The binder covers a largely hydrophobic patch on a helix-turn-helix domain from Providencia, made of helical surface and an adjoining loop, with polar and charged residues around its rim. The binder is a nanobody of 124 residues, and numbering runs sequentially along each chain, without an antibody scheme. Every structure and outcome here comes from computational prediction, and none is measured.

Target sequence: MNKNNVGNAVLGKFIKQKRIEHQITTKKMAELISISEKSYIKYEDGSLSIFIEHLMVISNTLNVDVKTLFDTYVNAQPCT

Starting binder: EVQLLESGGGEVQPGGSLRLSCAASGFTISNYYMSWYRQAPGKQREWVSIIFSSGSTEYAESVKGRFTISRDNAKNTLYLQMSSLRAEDTAVYYCARFGGGGGGGDGGVLEVYWGQGTLVTVKP

The two are predicted to dock like this:
Amino acid sequence: MNKNNVGNAVLGKFIKQKRIEHQITTKKMAELISISEKSYIKYEDGSLSIFIEHLMVISNTLNVDVKTLFDTYVNAQPCT
Amino acid sequence: EVQLLESGGGEVQPGGSLRLSCAASGFTISNYYMSWYRQAPGKQREWVSIIFSSGSTEYAESVKGRFTISRDNAKNTLYLQMSSLRAEDTAVYYCARFGGGGGGGDGGVLEVYWGQGTLVTVKP
């Protein structure tokens, strides 16, 4: 696990919620960004850091402004 | 090594202008999504503006029309031109690079690198 796990986990959960709202399968999301479905599921559970170019496709597909995705990641970081 | 060094902060009167600079080293800024954030005392860090690697820009609604993000790729420097400043703009302003990996020249994975910040104080 890398040091950005909390941000990845919170962002992944947000992406999953939005994907389900749009009724899009994990398989379809993976196809749109040209990765395996296993890797896409790791994006949603936060165990794999998301490539920014994939995040841009996710943003367009789910109609979520990319700044919202960045803010979700940034503001998930614990204060220590 | 990746470094972001902000400058240009200071005190201004309401309605005044400032230009913030962020000198980047260790990477090429045009290959990354670059952003300005700010943090007022007692508040969480707030997104202000972003410039994408393509050159496209976006702004928080609270600063739209008053702030302009830009870059000078020859100087590897990010800018925030602030005008029509208000007391609510008082904060420490941070330069941010989105994108990680081994310090390479592309966008990489989602990760954030922060500068040290520069203080902007708009007098009441």
């Amino acid at each position: 696990m890398n040091k950005n796990n909390v941000g990845n986990a919170v962002l992944g959960k947000f992406i999953k919620q939005k994907r389900i709202e749009h009724q899009i399968t994990t398989k379809k999301m993976a196809e749109l960004i040209s990765i395996s479905e296993k890797s896409y599921i790791k994006y949603e559970d936060g165990s794999l850091s998301i490539f920014i170019e994939h995040l841009m496709v996710i943003s367009n597909t789910l109609n979520v402004d990319v700044k919202t995705l960045f803010d979700t990641y940034v503001n998930a970081q614990p204060c220590t | 090594e990746v470094q972001l060094l902000e400058s240009g902060g200071g005190e201004v009167q309401p309605g005044g202008s400032l230009r913030l600079s962020c000198a980047a080293s260790g990477f090429t800024i045009s290959n990354y999504y670059m952003s300005w954030y700010r943090q007022a005392p007692g508040k969480q860090r707030e997104w202000v503006s972003i410039i994408f690697s393509s050159g496209s820009t976006e702004y928080a609604e609270s600063v739209k029309g008053r702030f302009t993000i830009s870059r000078d790729n020859a100087k590897n420097t990010l800018y925030l031109q602030m005008s029509s400043l208000r007391a609510e703009d008082t904060a420490v302003y941070y330069c941010a690079r989105f994108g990680g990996g081994g310090g390479g020249g592309d966008g990489g994975v989602l990760e954030v690198y922060w500068g040290q910040g520069t203080l902007v104080t708009v007098k009441p």

At the start, the binder's CDR3 runs along the target loop, with G108 and L110 forming backbone hydrogen bonds to target I52 and I50, respectively. Binder Y33, I50, F98 and L110 gather around target F70, while framework residues reach target K67, D71 and V74. Each mutant is made from the best design so far, the incumbent, and compared with it.

## Mutant 1: G108K

Where does G108K land relative to the incumbent? It is predicted to be on par, so the starting design stays. This CDR3 position bonds to target I52 through its backbone, which lysine can do as well as glycine. Binder Y37 loses its hydrogen bond to target D71 at no evident net cost.

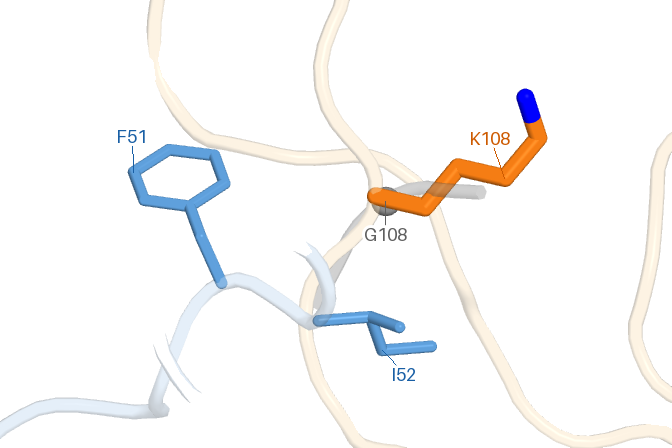
G108K near target F51 and I52, with the old side chain gray, the new one orange and target residues blue. Dashes in these pictures mark polar contacts in a single prediction; the description keeps to bonds found in a majority of the models.

## Mutant 2: G100K

Does G100K help, hurt or make no difference? It helps in the prediction and is carried forward. Neither glycine nor lysine at this CDR3 position keeps steady contact with the target, so the contacts do not explain the gain.

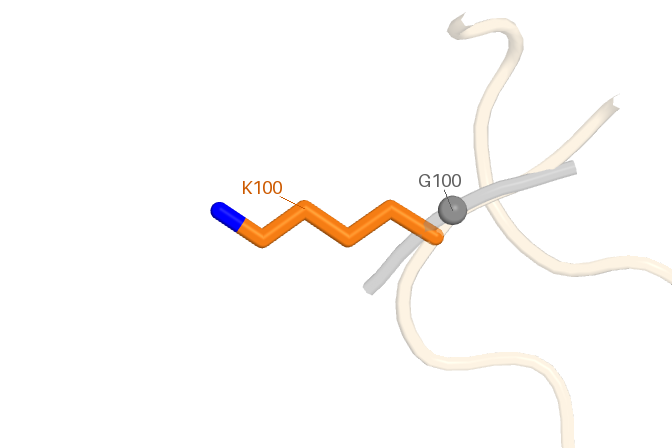
G100K, with no target residue close enough to be drawn.

## Mutant 3: F52L, F98R, L110Y

Are F52L, F98R and L110Y together a help, a hindrance or neither for binding? They are a predicted hindrance and are dropped. The binder adopts a different pose, with CDR2 residue 52 moving from target M56 to V10. R98 trades packing against target F70 and V74 for hydrogen bonds to the backbone of V74 and Q77. Y110 leaves the target loop for D71 and V74. Lost hydrophobic cover over target F70 may be responsible, but no mutation is isolated.

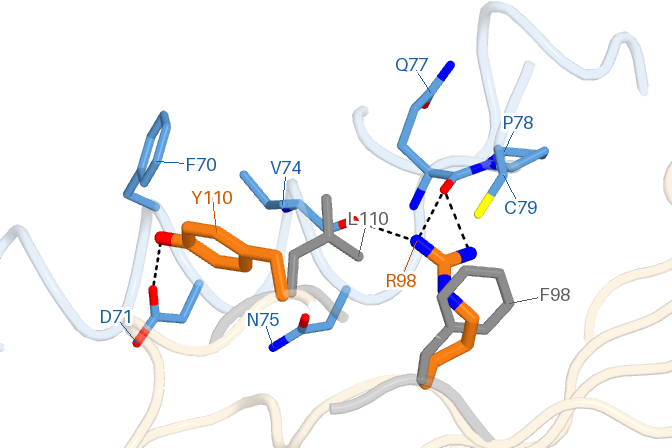
L110Y and F98R near target F70, D71, V74 and Q77, with the old binder laid onto the new pose.

## Mutant 4: Y33W

Does Y33W weaken or strengthen the association? It weakens it in the model, and the incumbent stays. In CDR1, the incumbent's tyrosine rests against target I52, while tryptophan also reaches M56 and F70. Touching more of the target need not mean fitting it better, and the larger ring may crowd this spot.

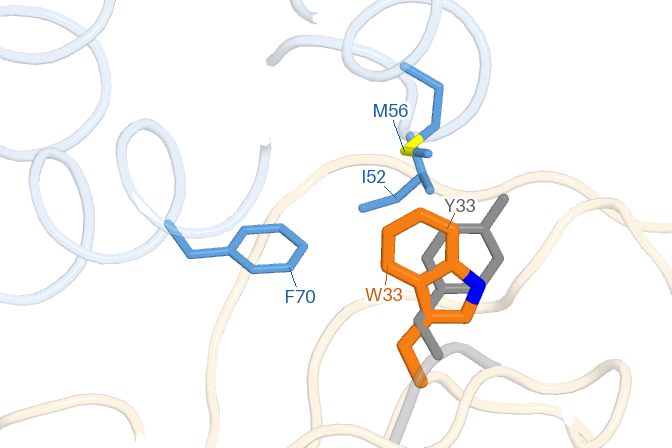
Y33W beside target I52, M56 and F70.

## Mutant 5: Y33K

Where does Y33K fall against the incumbent? It is predicted to fall far below. Lysine keeps the contact with target I52 and adds a salt bridge to E53. That pairing may not repay the cost of placing a charge beside a hydrophobic surface.

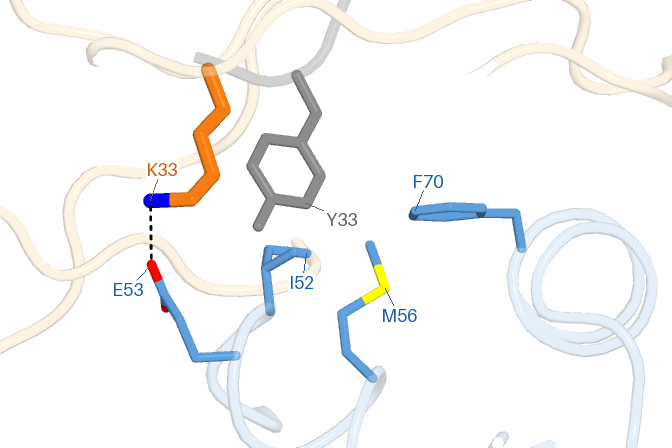
Y33K among target I52, E53, M56 and F70.

## Mutant 6: I50R, F98Y

How do I50R and F98Y rate: helpful, harmful or neutral? The pair is predicted to be very harmful. Binder I50 in CDR2 and F98 in CDR3 both lie against target F70 in the incumbent, whereas the mutant cannot be placed reliably. A charge and a hydroxyl plausibly suit that nonpolar ring poorly, though their effects cannot be separated.

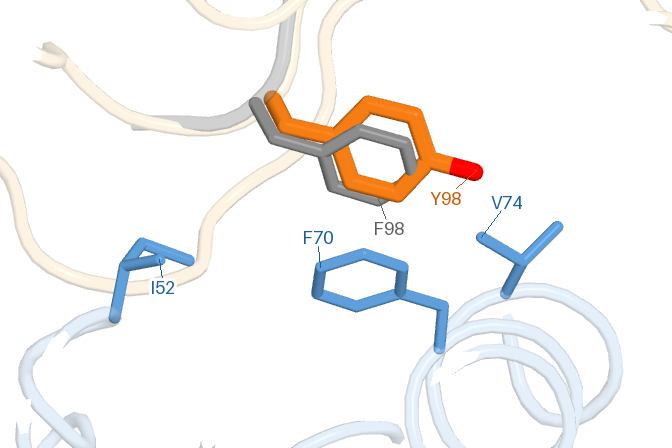
F98Y with target I52, F70 and V74.

## Mutant 7: L110T

What is your verdict on L110T: help, hindrance or neither? It is a large hindrance to predicted binding. Leucine bonds to the backbone of target I50 and nestles against I52, F70 and Y73. Threonine sits by target N4, N8, S49 and Y73 in a shifted pose, and binder G108 loses its backbone bond to target I52. Despite hydrogen bonds to target S49 and Y73, threonine seems too small and polar to hold CDR3 in place.

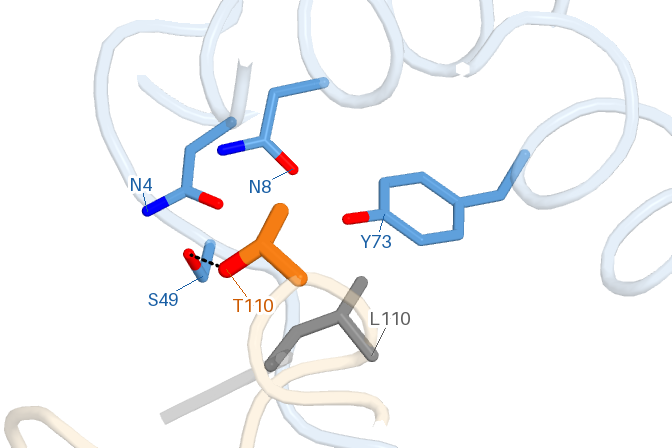
L110T near target N4, N8, S49 and Y73, with the old binder laid onto the new pose.

## Mutant 8: G102P, G107V, V109F

Do G102P, G107V and V109F tighten or loosen the association? They are predicted to loosen it. P102 gains contact with target E53, as does binder Y33, and residue 107 grazes target F51 instead of I52. Where V109 lies against target S49 and F51, F109 only skims the loop. That looser fit could explain the loss, but all three CDR3 mutations remain suspects.

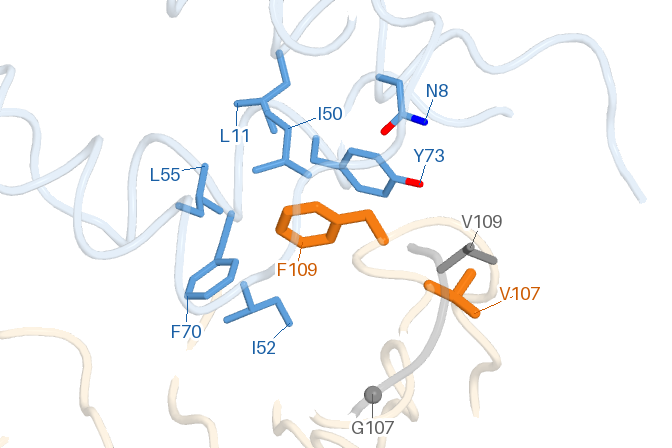
V109F and G107V with target I50, I52, F70 and Y73, the old binder laid onto the new pose.

## Mutant 9: Y33F, G108A, V109F

Where does the mutant with Y33F, G108A and V109F land? Its computed place is below the incumbent. F33 keeps target I52 and adds F70, A108 retains the backbone bond to target I52, and F109 still meets target S49 and F51. Binder D106 even gains a backbone bond to target E53, so the contacts leave the decline unexplained.

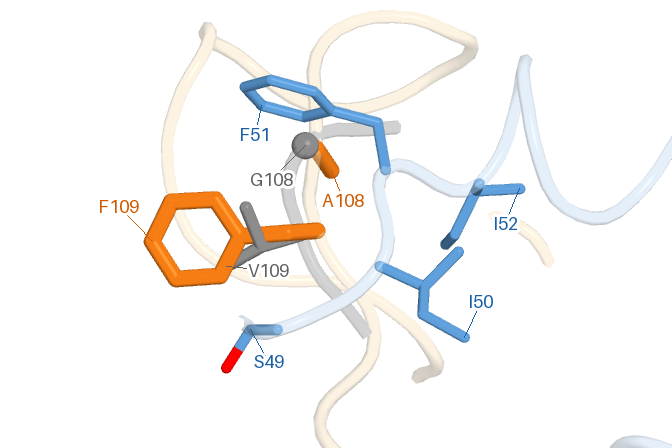
V109F and G108A along target S49, I50, F51 and I52.

## Mutant 10: Y33V, G102P, L110I

Do Y33V, G102P and L110I help, hurt or change nothing? They are predicted to help, and all three join K100 in the incumbent. V33 gives up steady contact with target I52, and P102 now brushes target F51. I110 preserves leucine's backbone bond to target I50 and its packing with I52, F70 and Y73. Less bulk at 33, a stiffer CDR3 or isoleucine's shape could each contribute.

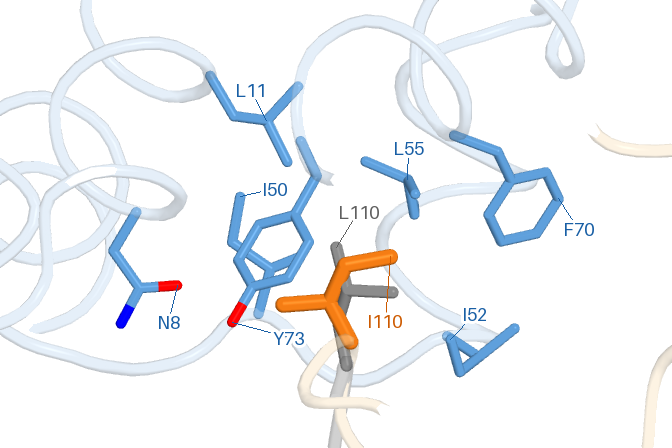
L110I among target I50, I52, F70 and Y73.

## Mutant 11: F52M, I110F

Are F52M and I110F a help, a hindrance or neither? The model makes them a severe hindrance. F52 touches target I52, E53 and M56, of which methionine keeps only I52. F110 reaches further, to target L11 and L55, but exchanges the backbone bond to target I50 for one to Y73. Either thinner CDR2 packing or disturbed loop pairing could be the cause.

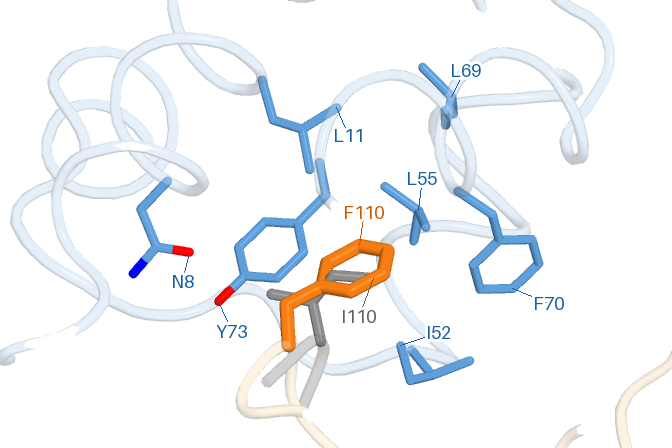
I110F among target L11, I52, L55, F70 and Y73.

## Mutant 12: G108Y, Y113D

Do G108Y and Y113D weaken or strengthen the association? They strengthen it in the prediction, and both are kept. Y108 makes the same backbone bond to target I52 as glycine, and residue 113 has no lasting target contact before or after. Framework Y37 gains packing against target F70, which suggests a subtle reseating, but neither mutation can be credited alone.

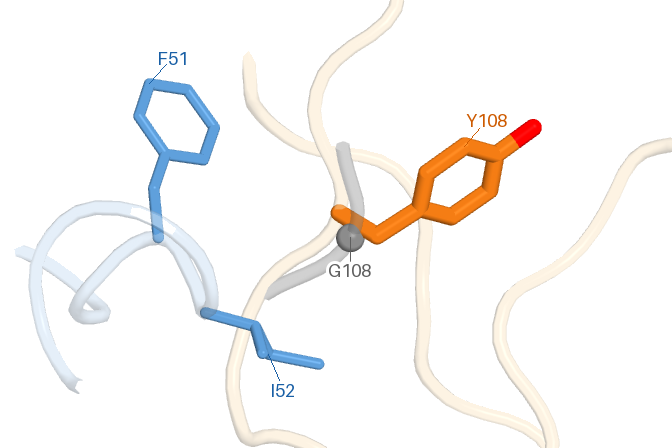
G108Y beside target F51 and I52.

## Mutant 13: F98L, Y108A, I110Q

Where do F98L, Y108A and I110Q put the binder relative to the incumbent? Far below it, by prediction, and with no dependable pose. In the incumbent, F98 and I110 between them cover target I52, F70 and Y73, while Y108 pairs with the target backbone. Shrinking one hydrophobic side chain and making another polar may undo this core, though the shares of blame are unknown.

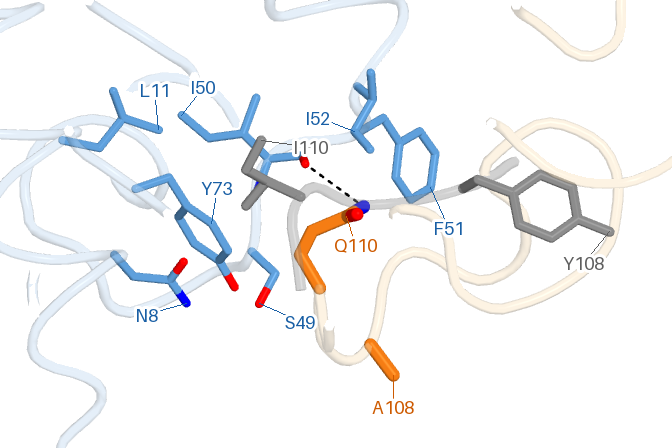
I110Q and Y108A with target I50, F51, I52 and Y73.

## Mutant 14: I110T

Is I110T helpful, harmful or neutral? It is computed to be harmful. Threonine loses the backbone bond to target I50 and the packing with F70, and hardly reaches Y73. The bond to target I52 passes from binder Y108 to G107, as if CDR3 slips by a residue without its hydrophobic anchor.

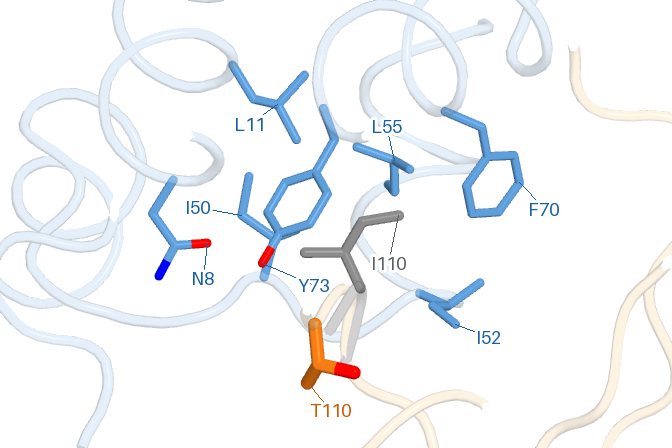
I110T with target I50, I52, F70 and Y73.

## Mutant 15: V109W

How would you judge V109W: help, hindrance or neither? It is a major hindrance to modelled binding. Valine lies along target S49, I50 and F51, while tryptophan drops I50 and reaches M1. Binder I110 gains contact with target I52, but binder V33 loses it, and E111 no longer packs against target S49. The large ring probably fits this stretch of loop poorly.

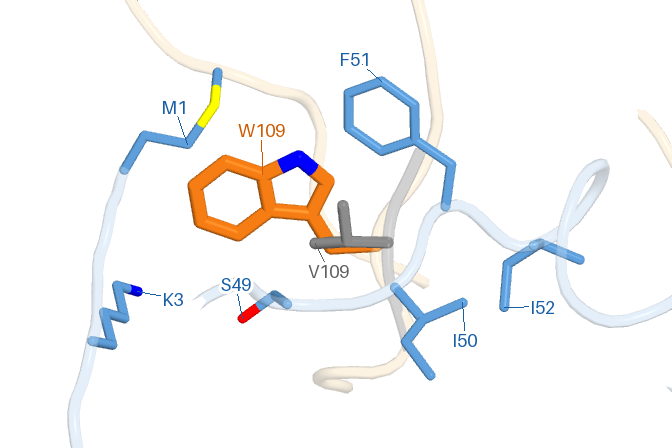
V109W near target M1, S49, I50 and F51.

## Mutant 16: G107R

Does G107R make the association weaker or stronger? It is expected to be weaker. Glycine only grazes target F51, whereas arginine lies against it, forms a salt bridge with E53 and hydrogen-bonds to H54. Binder V33 loses touch with target I52, but the contacts otherwise give little reason for the setback.

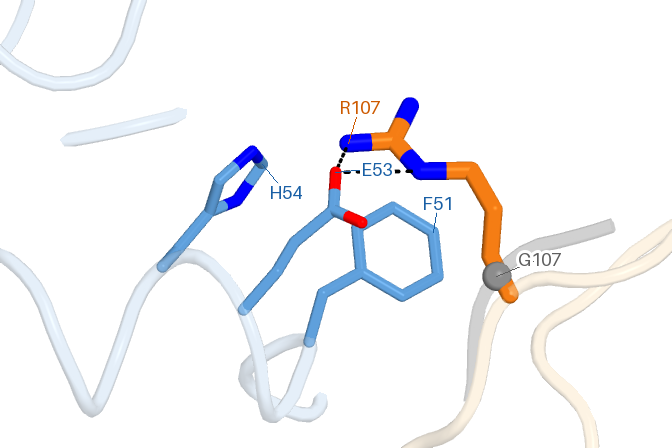
G107R beside target F51, E53 and H54.

## Mutant 17: I110Y

Where does I110Y stand against the incumbent? The prediction puts it far below. Tyrosine abandons target I50, F70 and Y73 for N4 and S49. As with I110T, the backbone bond to target I52 moves to binder G107, and Y37 comes away from target F70. A long, polar-tipped ring apparently cannot occupy isoleucine's site.

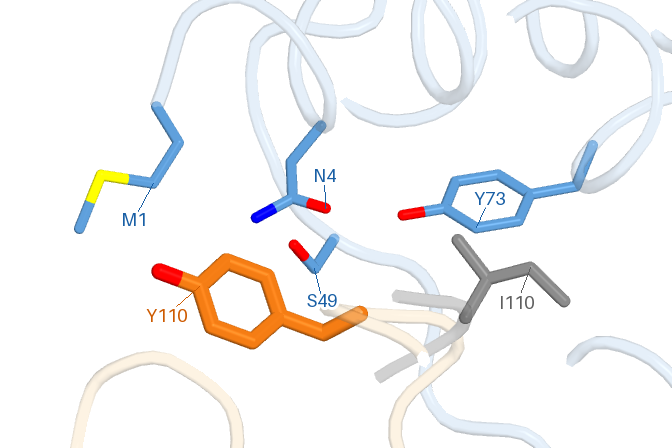
I110Y near target N4, S49 and Y73, with the old binder laid onto the new pose.

## Mutant 18: I50F, F98L, E111S

Do I50F, F98L and E111S help, hurt or leave things level? They are predicted to hurt badly, and the pose shifts. Binder residue 50 goes from brushing target I52 and F70 to pressing on K67 and F70. L98 keeps target F70 but loses I52, and S111 gives up glutamate's hydrogen bond to target S49. Framework contacts with target K67, F70 and N75 are also lost, suggesting broad disruption that cannot be pinned on one mutation.

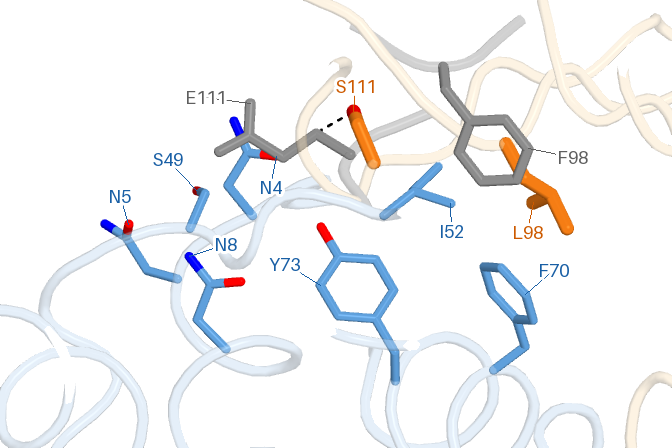
E111S and F98L with target N4, S49, I52, F70 and Y73.

## Mutant 19: V33F, Y108G

Are V33F and Y108G a help, a hindrance or neither for binding? They are a large predicted hindrance, so the incumbent stays. F33 adds target F70 to valine's contact with I52, and G108 keeps its backbone bond. However, binder Y37 parts from target F70, and binder F52 from target I52. The ring at 33 may displace its neighbours, although removing the tyrosine at 108 could also matter.

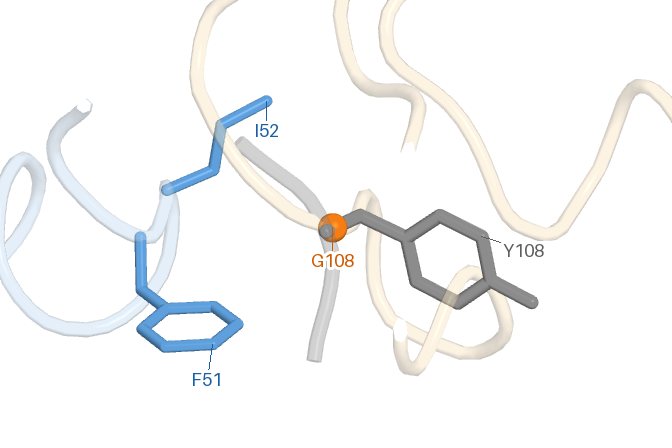
Y108G beside target F51 and I52.

## The resulting design

The best design is mutant 12, which carries Y33V, G100K, G102P, G108Y, L110I and Y113D. It is predicted to be far better than the start, with a confidently modelled interface.

Final binder: EVQLLESGGGEVQPGGSLRLSCAASGFTISNYVMSWYRQAPGKQREWVSIIFSSGSTEYAESVKGRFTISRDNAKNTLYLQMSSLRAEDTAVYYCARFGKGPGGGDGYVIEVDWGQGTLVTVKP

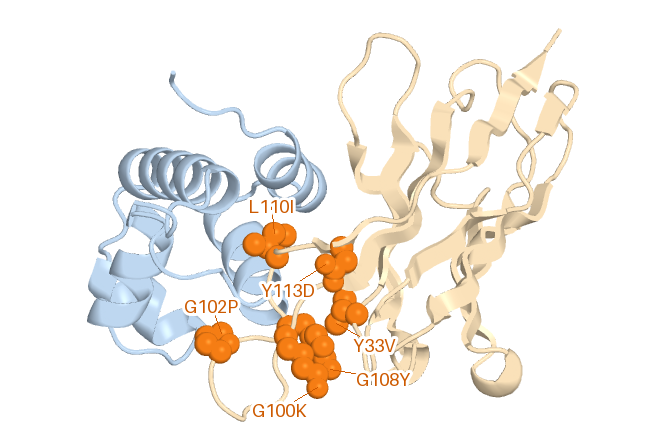
The whole final complex, with the target pale blue, the binder pale orange and side chains that differ from the start as orange spheres.

The predictions favor a binder that pairs its CDR3 backbone with target I50 and I52, through positions 110 and 108, and covers the hydrophobic surface around target F70. Position 110 does best with isoleucine or leucine, and 109 with a compact valine. Position 108 can keep its backbone bond with quite different side chains. A small nonpolar residue appears to suit 33, although valine is tested only alongside other mutations.

They also favor retaining binder I50, F52, F98 and E111, again on evidence from combined mutations. Framework Y37, W47 and W114 extend the nonpolar cover, and E46 forms a salt bridge with target K67. Binder K100 is worth keeping despite having no steady contact.

The changes to avoid are polar or aromatic residues at 110, large rings at 33 or 109, and positive charges at 33 or 107, even when they pair with target E53. On this surface, the predictions favor preserving the backbone pairing and hydrophobic fit over simply adding contacts.